# Shaping a minibinder against an Acinetobacter leucine-rich repeat protein

A site made of loops presented a mixed chemical problem: aromatic and aliphatic side chains lay among charges, hydroxyls and backbone amides, and any polar group a binder covered would lose its water. The target was a BspA family leucine-rich repeat surface protein from Acinetobacter baumannii, and the starting design was a 71-residue minibinder.

Target sequence: NKPINDWDIRNVLSFRGFMQGATSFNQDLSTWPAKFNVNSDIADVSAAPNWSTENYDQYLNALWLDVGTTRQNEWATGTSPRTIYALAKRSAASQAAVSGLIGAGWTIVDGGLV

Starting binder: SPPIPFKIDFGNAVKDNQAAYDFLGEWLARLQKAKTVEEFDAVVERMQKALKAFNRKHGADLVVKVERVPQ

This is the structural model for those sequences.
């Protein structure tokens, strides 16, 4: 019942399996990208199978802001695999973010455009 | 004191169970507050005990592994 968007995740270096079986998860995680350790494997953070398009869009946009602007140099020298695995579909609202992330070397596997 | 980085590996976590997320959030906060390796390891041990009780109470099969990353 509590939002998880205020969790302190700065020391977490892997979220492997975080969303396994999380078919009811649909929370806003757009506050997480600014807090990720730049060495972290974050691919599974976005893997909730029924995450809404709106929440996934907001996550991607927040991630691109951090990767492309706020902590650009940190991500460039970090050791994150820079991979997004998602089952959710995204919309046009995050297309610029996806393009920016791919241009910055990220691999994105997701449900595609709605 | 320096932060203690760690990995979390979920074997069968959060099967449509908001109580599981609440449990994880509480313990994640405790792990992040640990200032020494000894304190961190003690928190992990208490977390595993609490996890067994959580699973019994909720009929759940949450599996969580926490490993320190050597510095």

Every structure and binding outcome here came from prediction, not measurement. Each round edited the reference, meaning the best design so far, and was compared with it.

## Round 1: K7E

Binder Lys7, in the first strand, rested against target Leu13 and Ser14. Introducing K7E was predicted to leave binding intact, and the reference stayed. Glu7 touched the same residues, suggesting that the sign of the charge mattered little here.

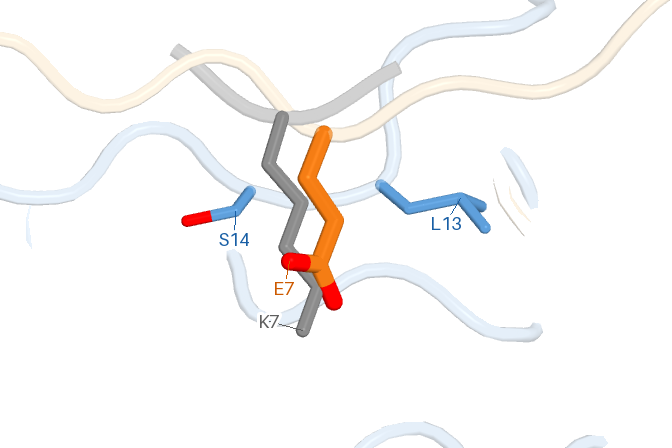
K7E beside target Leu13 and Ser14, with the old side chain gray, the new one orange and target residues blue. In every panel, a dashed line is a polar contact in that particular model; the text counts only contacts that most of the models share.

## Round 2: Q32N/V69F

Binder Gln32, in the first helix, lay against target Asp8 and Asn11, hydrogen bonding to Asn11 and the Asp8 backbone. Binder loop residue Val69 touched target Leu13. The Q32N/V69F variant kept its predicted affinity and was not adopted. Asn32 retained the hydrogen bonds, and Phe69 still met Leu13.

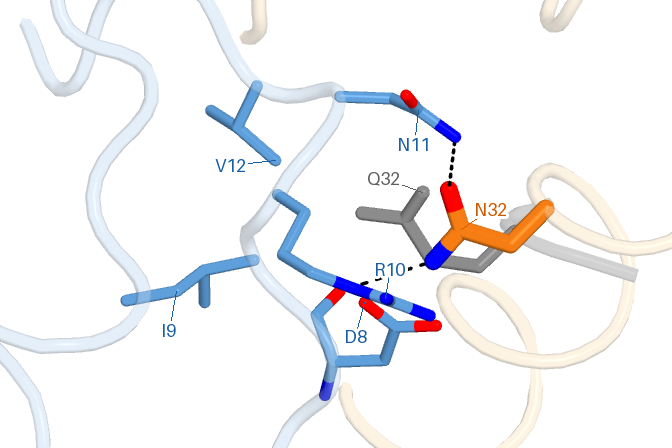
Q32N near target Asp8, Asn11 and Val12.

## Round 3: I4V

Binder loop residue Ile4 only grazed target Asn11. Compared with the reference, I4V was predicted to preserve affinity, and it was set aside. Val4 was equally peripheral, which probably made the lost carbon unimportant.

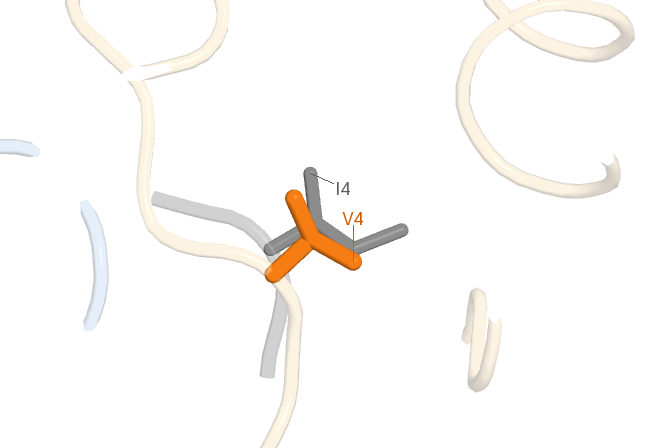
I4V, with no target residue near enough to draw.

## Round 4: V14L

Val14, in a binder loop, brushed target Phe18 and Gln20. The modelled binding of V14L was judged equivalent, leaving the reference unchanged. Leu14 made the same faint contacts, so its extra length apparently found nothing to fill.

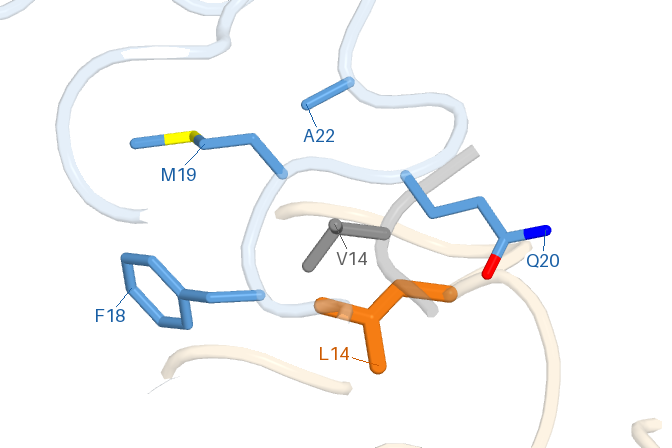
V14L near target Phe18, Met19, Gln20 and Ala22.

## Round 5: K7T/D16W

Binder Lys7 touched target Leu13 and Ser14, while binder loop residue Asp16 hydrogen bonded to the backbones and side chains of target Thr23 and Ser24. With K7T/D16W present, the binder's grip was expected to hold, and neither edit was kept.

Thr7 retained only Leu13, Trp16 leaned on target Phe18, and binder Asp9 lost its salt bridge to target Arg16. New aromatic packing may have offset the lost polar contacts.

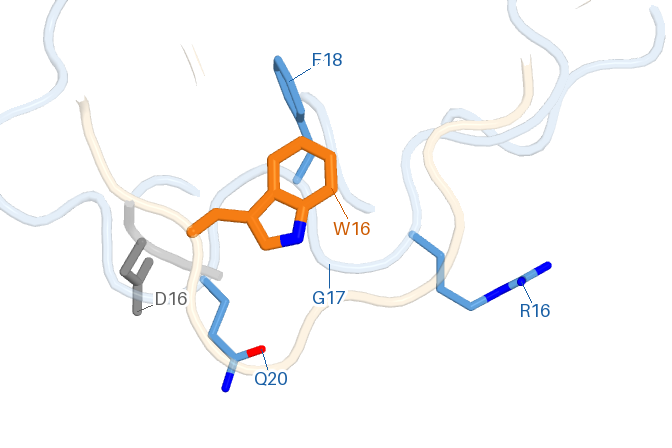
D16W near target Arg16, Phe18 and Gln20, with the old binder laid onto the new pose.

## Round 6: I8Q

Binder strand residue Ile8 paired its backbone with that of target Ser14. The predicted effect of I8Q was reduced target engagement, so Ile8 stayed. The variant could not be placed reliably, leaving its contacts unknown. Glutamine may have supported the strand less well than a hydrophobic, beta-branched residue.

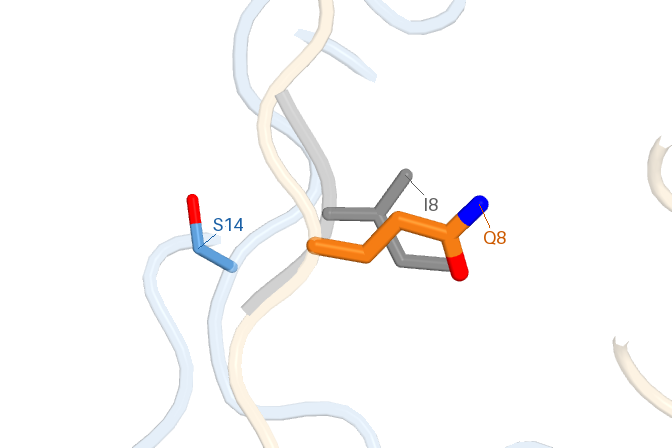
I8Q beside target Ser14.

## Round 7: Q32N

Binder Gln32 hydrogen bonded to target Asn11 and the Asp8 backbone. Introducing Q32N alone raised predicted binding, and this design became the reference.

Asn32 kept those bonds and still lay against Asp8, while binder Ile8 gained contact with target Val12. The shorter amide may have made the same bonds with less flexibility to lose. Comparison with round 2 suggested that V69F had cancelled the benefit there.

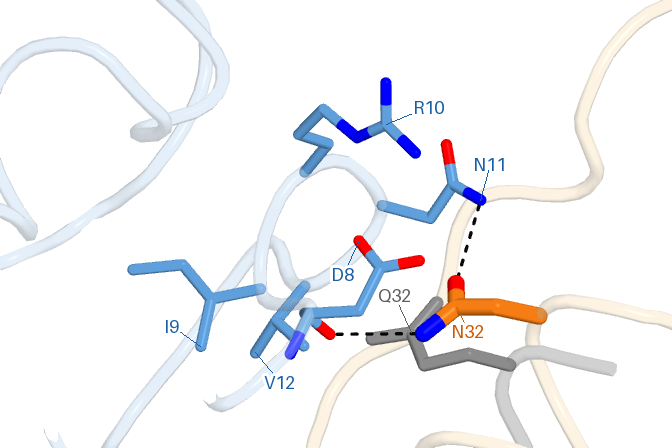
Q32N beside target Asp8, Ile9 and Asn11.

## Round 8: P5L

Binder Pro5, in the loop just before the strand, sat against target Leu13. The P5L variant gained greatly in predicted affinity and became the reference.

Leu5 reached target Asn11 as well as Leu13, although binder Tyr21 lost contact with target Phe18. The larger aliphatic side chain probably covered this surface better, and removing proline's ring may have eased the backbone into the strand.

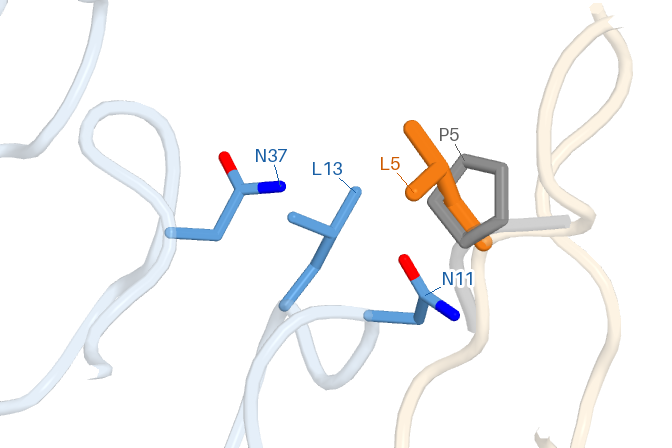
P5L near target Asn11, Leu13 and Asn37.

## Round 9: K15M/A29W

Binder loop residue Lys15 skimmed target Gly21 and Ala22, and Ala29 in the binder's first helix had no lasting target contact. K15M/A29W was predicted to enhance affinity, and both edits entered the reference.

Met15 lightly touched target Phe18, Met19 and Ala22, while Trp29 still made no consistent contact. Binder Val14 and Leu24 gained packing against target Gly21 and Phe18, respectively, and binder Ala13 left target Gln20. The benefit may have been indirect, and neither edit could be credited alone.

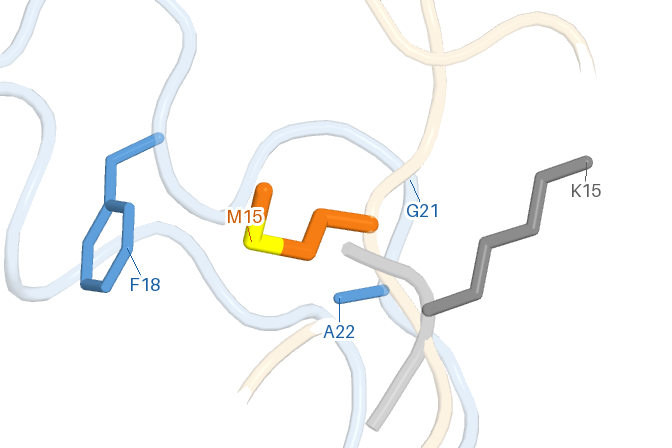
K15M near target Phe18, Gly21 and Ala22.

## Round 10: I4M/L28H

Binder Ile4 scarcely reached target Asn11, whereas binder helix residue Leu28 lay against target Trp7. The modelled binding of I4M/L28H was judged far worse, and the pair was dropped.

Met4 stayed peripheral, and His28 kept the Trp7 contact while bonding to the target Asp8 backbone. Binder Leu24 lost target Phe18, and binder Asp16 lost its bond to the target Ser24 side chain. Burying polar histidine beside Trp7 was a plausible cost, though that edit was not isolated.

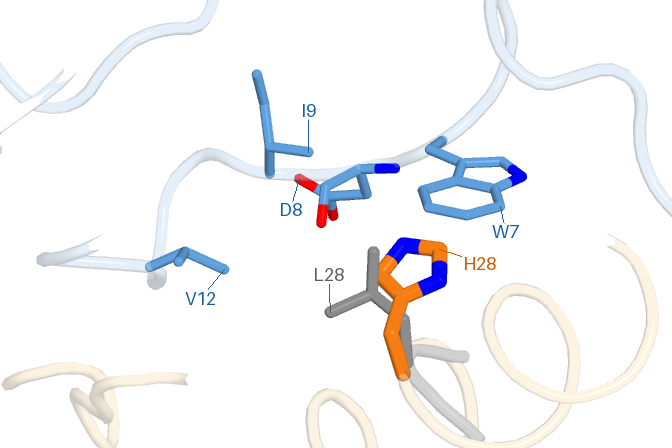
L28H near target Trp7, Asp8, Ile9 and Val12.

## Round 11: L24R

Binder helix residue Leu24 nestled against target Trp7 and Phe18. With L24R present, the binder's hold was expected to loosen sharply, so Leu24 stayed. Arg24 gave up that packing and hydrogen bonded to the backbones of target Phe18 and Gln20. Those bonds apparently could not repay the loss of nonpolar contact with the rings.

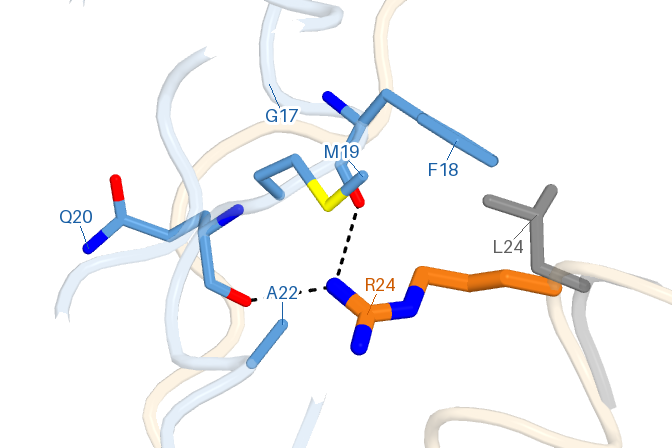
L24R near target Phe18, Met19 and Gln20, with the old binder laid onto the new pose.

## Round 12: F6W/D16L

Binder strand residue Phe6 made backbone bonds with target Asn11 and Leu13 and touched Asn11 and Val12. Binder Asp16 hydrogen bonded along target Thr23, Ser24 and Phe25. Predicted engagement fell steeply with F6W/D16L, and the reference stood.

Trp6 preserved the old contacts, but Leu16 only grazed target Gly21 and Ser24. Leucine may have removed the polar network without the compensating packing that tryptophan found in round 5, although a cost from the bulkier Trp6 remained possible.

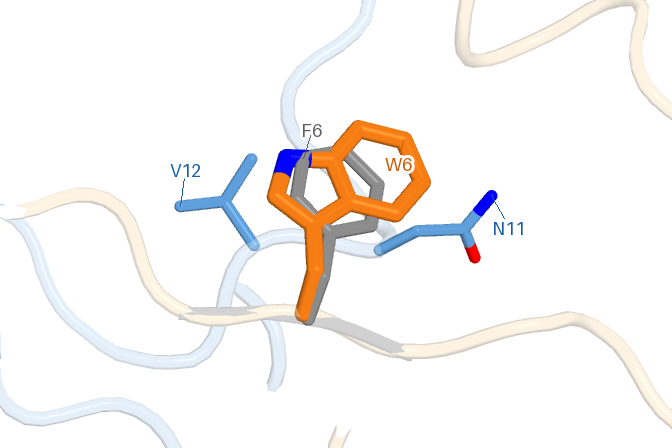
F6W beside target Asn11 and Val12.

## Round 13: L24E

Binder Leu24 spanned target Trp7 and Phe18. Introducing L24E greatly lowered predicted binding, and the edit was discarded. Glu24 touched only Trp7, and binder Tyr21 lost its own contact with that ring. Since both charges fared badly at position 24, the likely requirement was a nonpolar side chain.

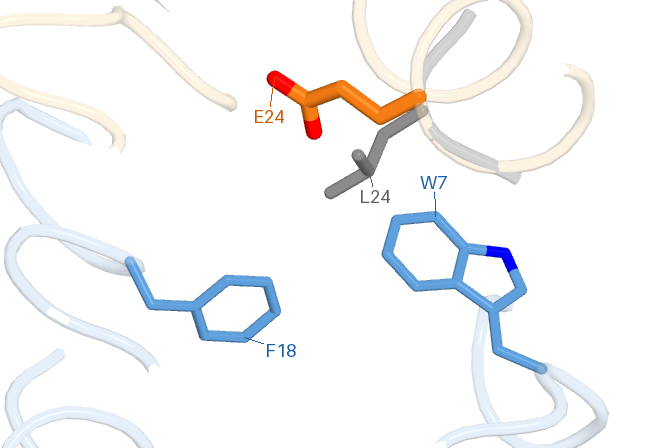
L24E beside target Trp7 and Phe18.

## Round 14: L5K/M15Q

Binder Leu5 covered target Asn11 and Leu13, and binder Met15 brushed target Phe18, Met19 and Ala22. The L5K/M15Q variant lost predicted affinity and was not kept.

Lys5 retained its neighbours, and Gln15 hydrogen bonded to target Gly21 and Ser24, but binder Val14 and Asp16 lost some contacts along that loop. Both edits replaced hydrophobic residues with polar ones, so desolvation at either position may have outweighed the new bonds.

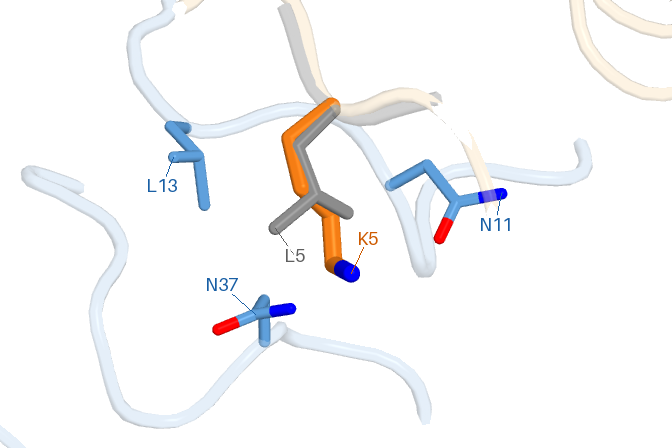
L5K near target Asn11, Leu13 and Asn37.

## Round 15: M15Q/Y21T

Binder Met15 lay loosely by target Phe18, Met19 and Ala22, while binder helix residue Tyr21 pressed against target Trp7, Met19 and Phe25. M15Q/Y21T was predicted to reduce affinity, leaving the reference in place.

Gln15 bonded to the target Gly21 backbone. Thr21 touched target Ile4 and Trp7 and made a backbone hydrogen bond to Trp7, but missed Met19 and Phe25. Losing the ring's reach was one possible cause, and M15Q, shared with round 14, was another.

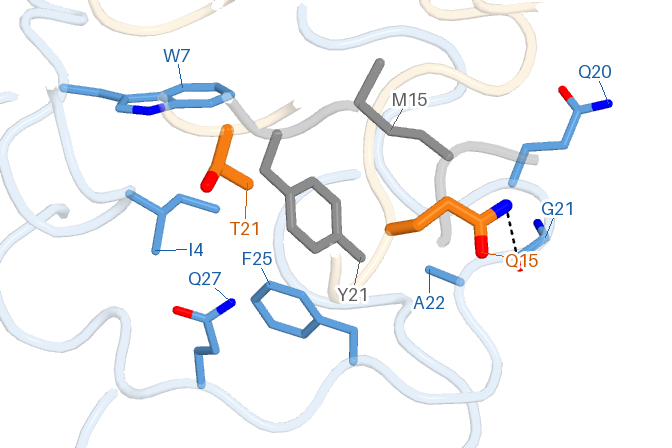
Y21T and M15Q near target Ile4, Trp7, Gly21 and Phe25.

## Round 16: F10I

Binder Phe10, just past the strand, lay across target Phe15, Gly17 and Phe18 and paired its backbone with Arg16. The computed binding of F10I was judged worse, so Phe10 stayed.

Ile10 kept the backbone bond but touched only Phe18. Binder Ile8 picked up contacts with target Phe15 and Phe18, while binder Leu24 lost Phe18. A flat ring probably fitted over the glycine better than a short, branched chain.

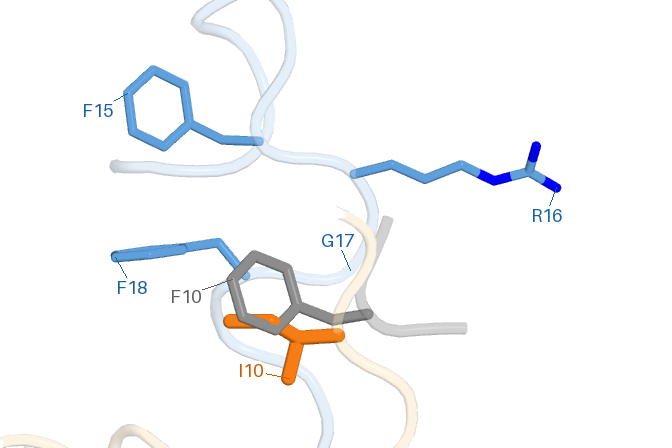
F10I near target Phe15, Arg16, Gly17 and Phe18.

## The final design and what the target favored

The best design carried P5L/K15M/A29W/Q32N. It was predicted to bind far better than the start, with a confidently modelled interface.

Final binder: SPPILFKIDFGNAVMDNQAAYDFLGEWLWRLNKAKTVEEFDAVVERMQKALKAFNRKHGADLVVKVERVPQ

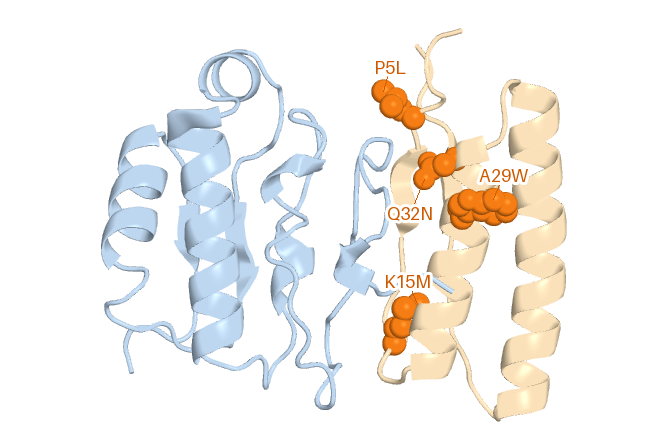
The final complex, with the target pale blue, the binder pale orange and side chains that differ from the start as orange spheres.

The predictions favored a binder whose Phe6, Ile8 and Phe10 made backbone bonds along target Asn11 to Arg16, with a hydrophobic side chain at position 8 and an aromatic ring at 10. Leucine at binder position 5, against target Asn11 and Leu13, gave the largest gain. On the binder helix, Tyr21, Leu24 and Leu28 covered target Trp7 and its hydrophobic neighbours, with the clearest need for a nonpolar residue at 24.

Among polar contacts, the predictions favored a short amide at binder position 32, facing target Asp8 and Asn11. Binder Asp16 suited target Thr23 and Ser24, although tryptophan was tolerated alongside K7T. Binder Met15 and Trp29 were supported only as a pair, and positions 4, 7 and 14 accepted the single edits tried.

The predictions argued against charge at binder position 24, glutamine at 8 and isoleucine at 10. Paired edits also cast doubt on polar replacements at 5, 15, 21 and 28, and on F6W with D16L. Overall, they favored preserving hydrophobic coverage over trading it for new hydrogen bonds.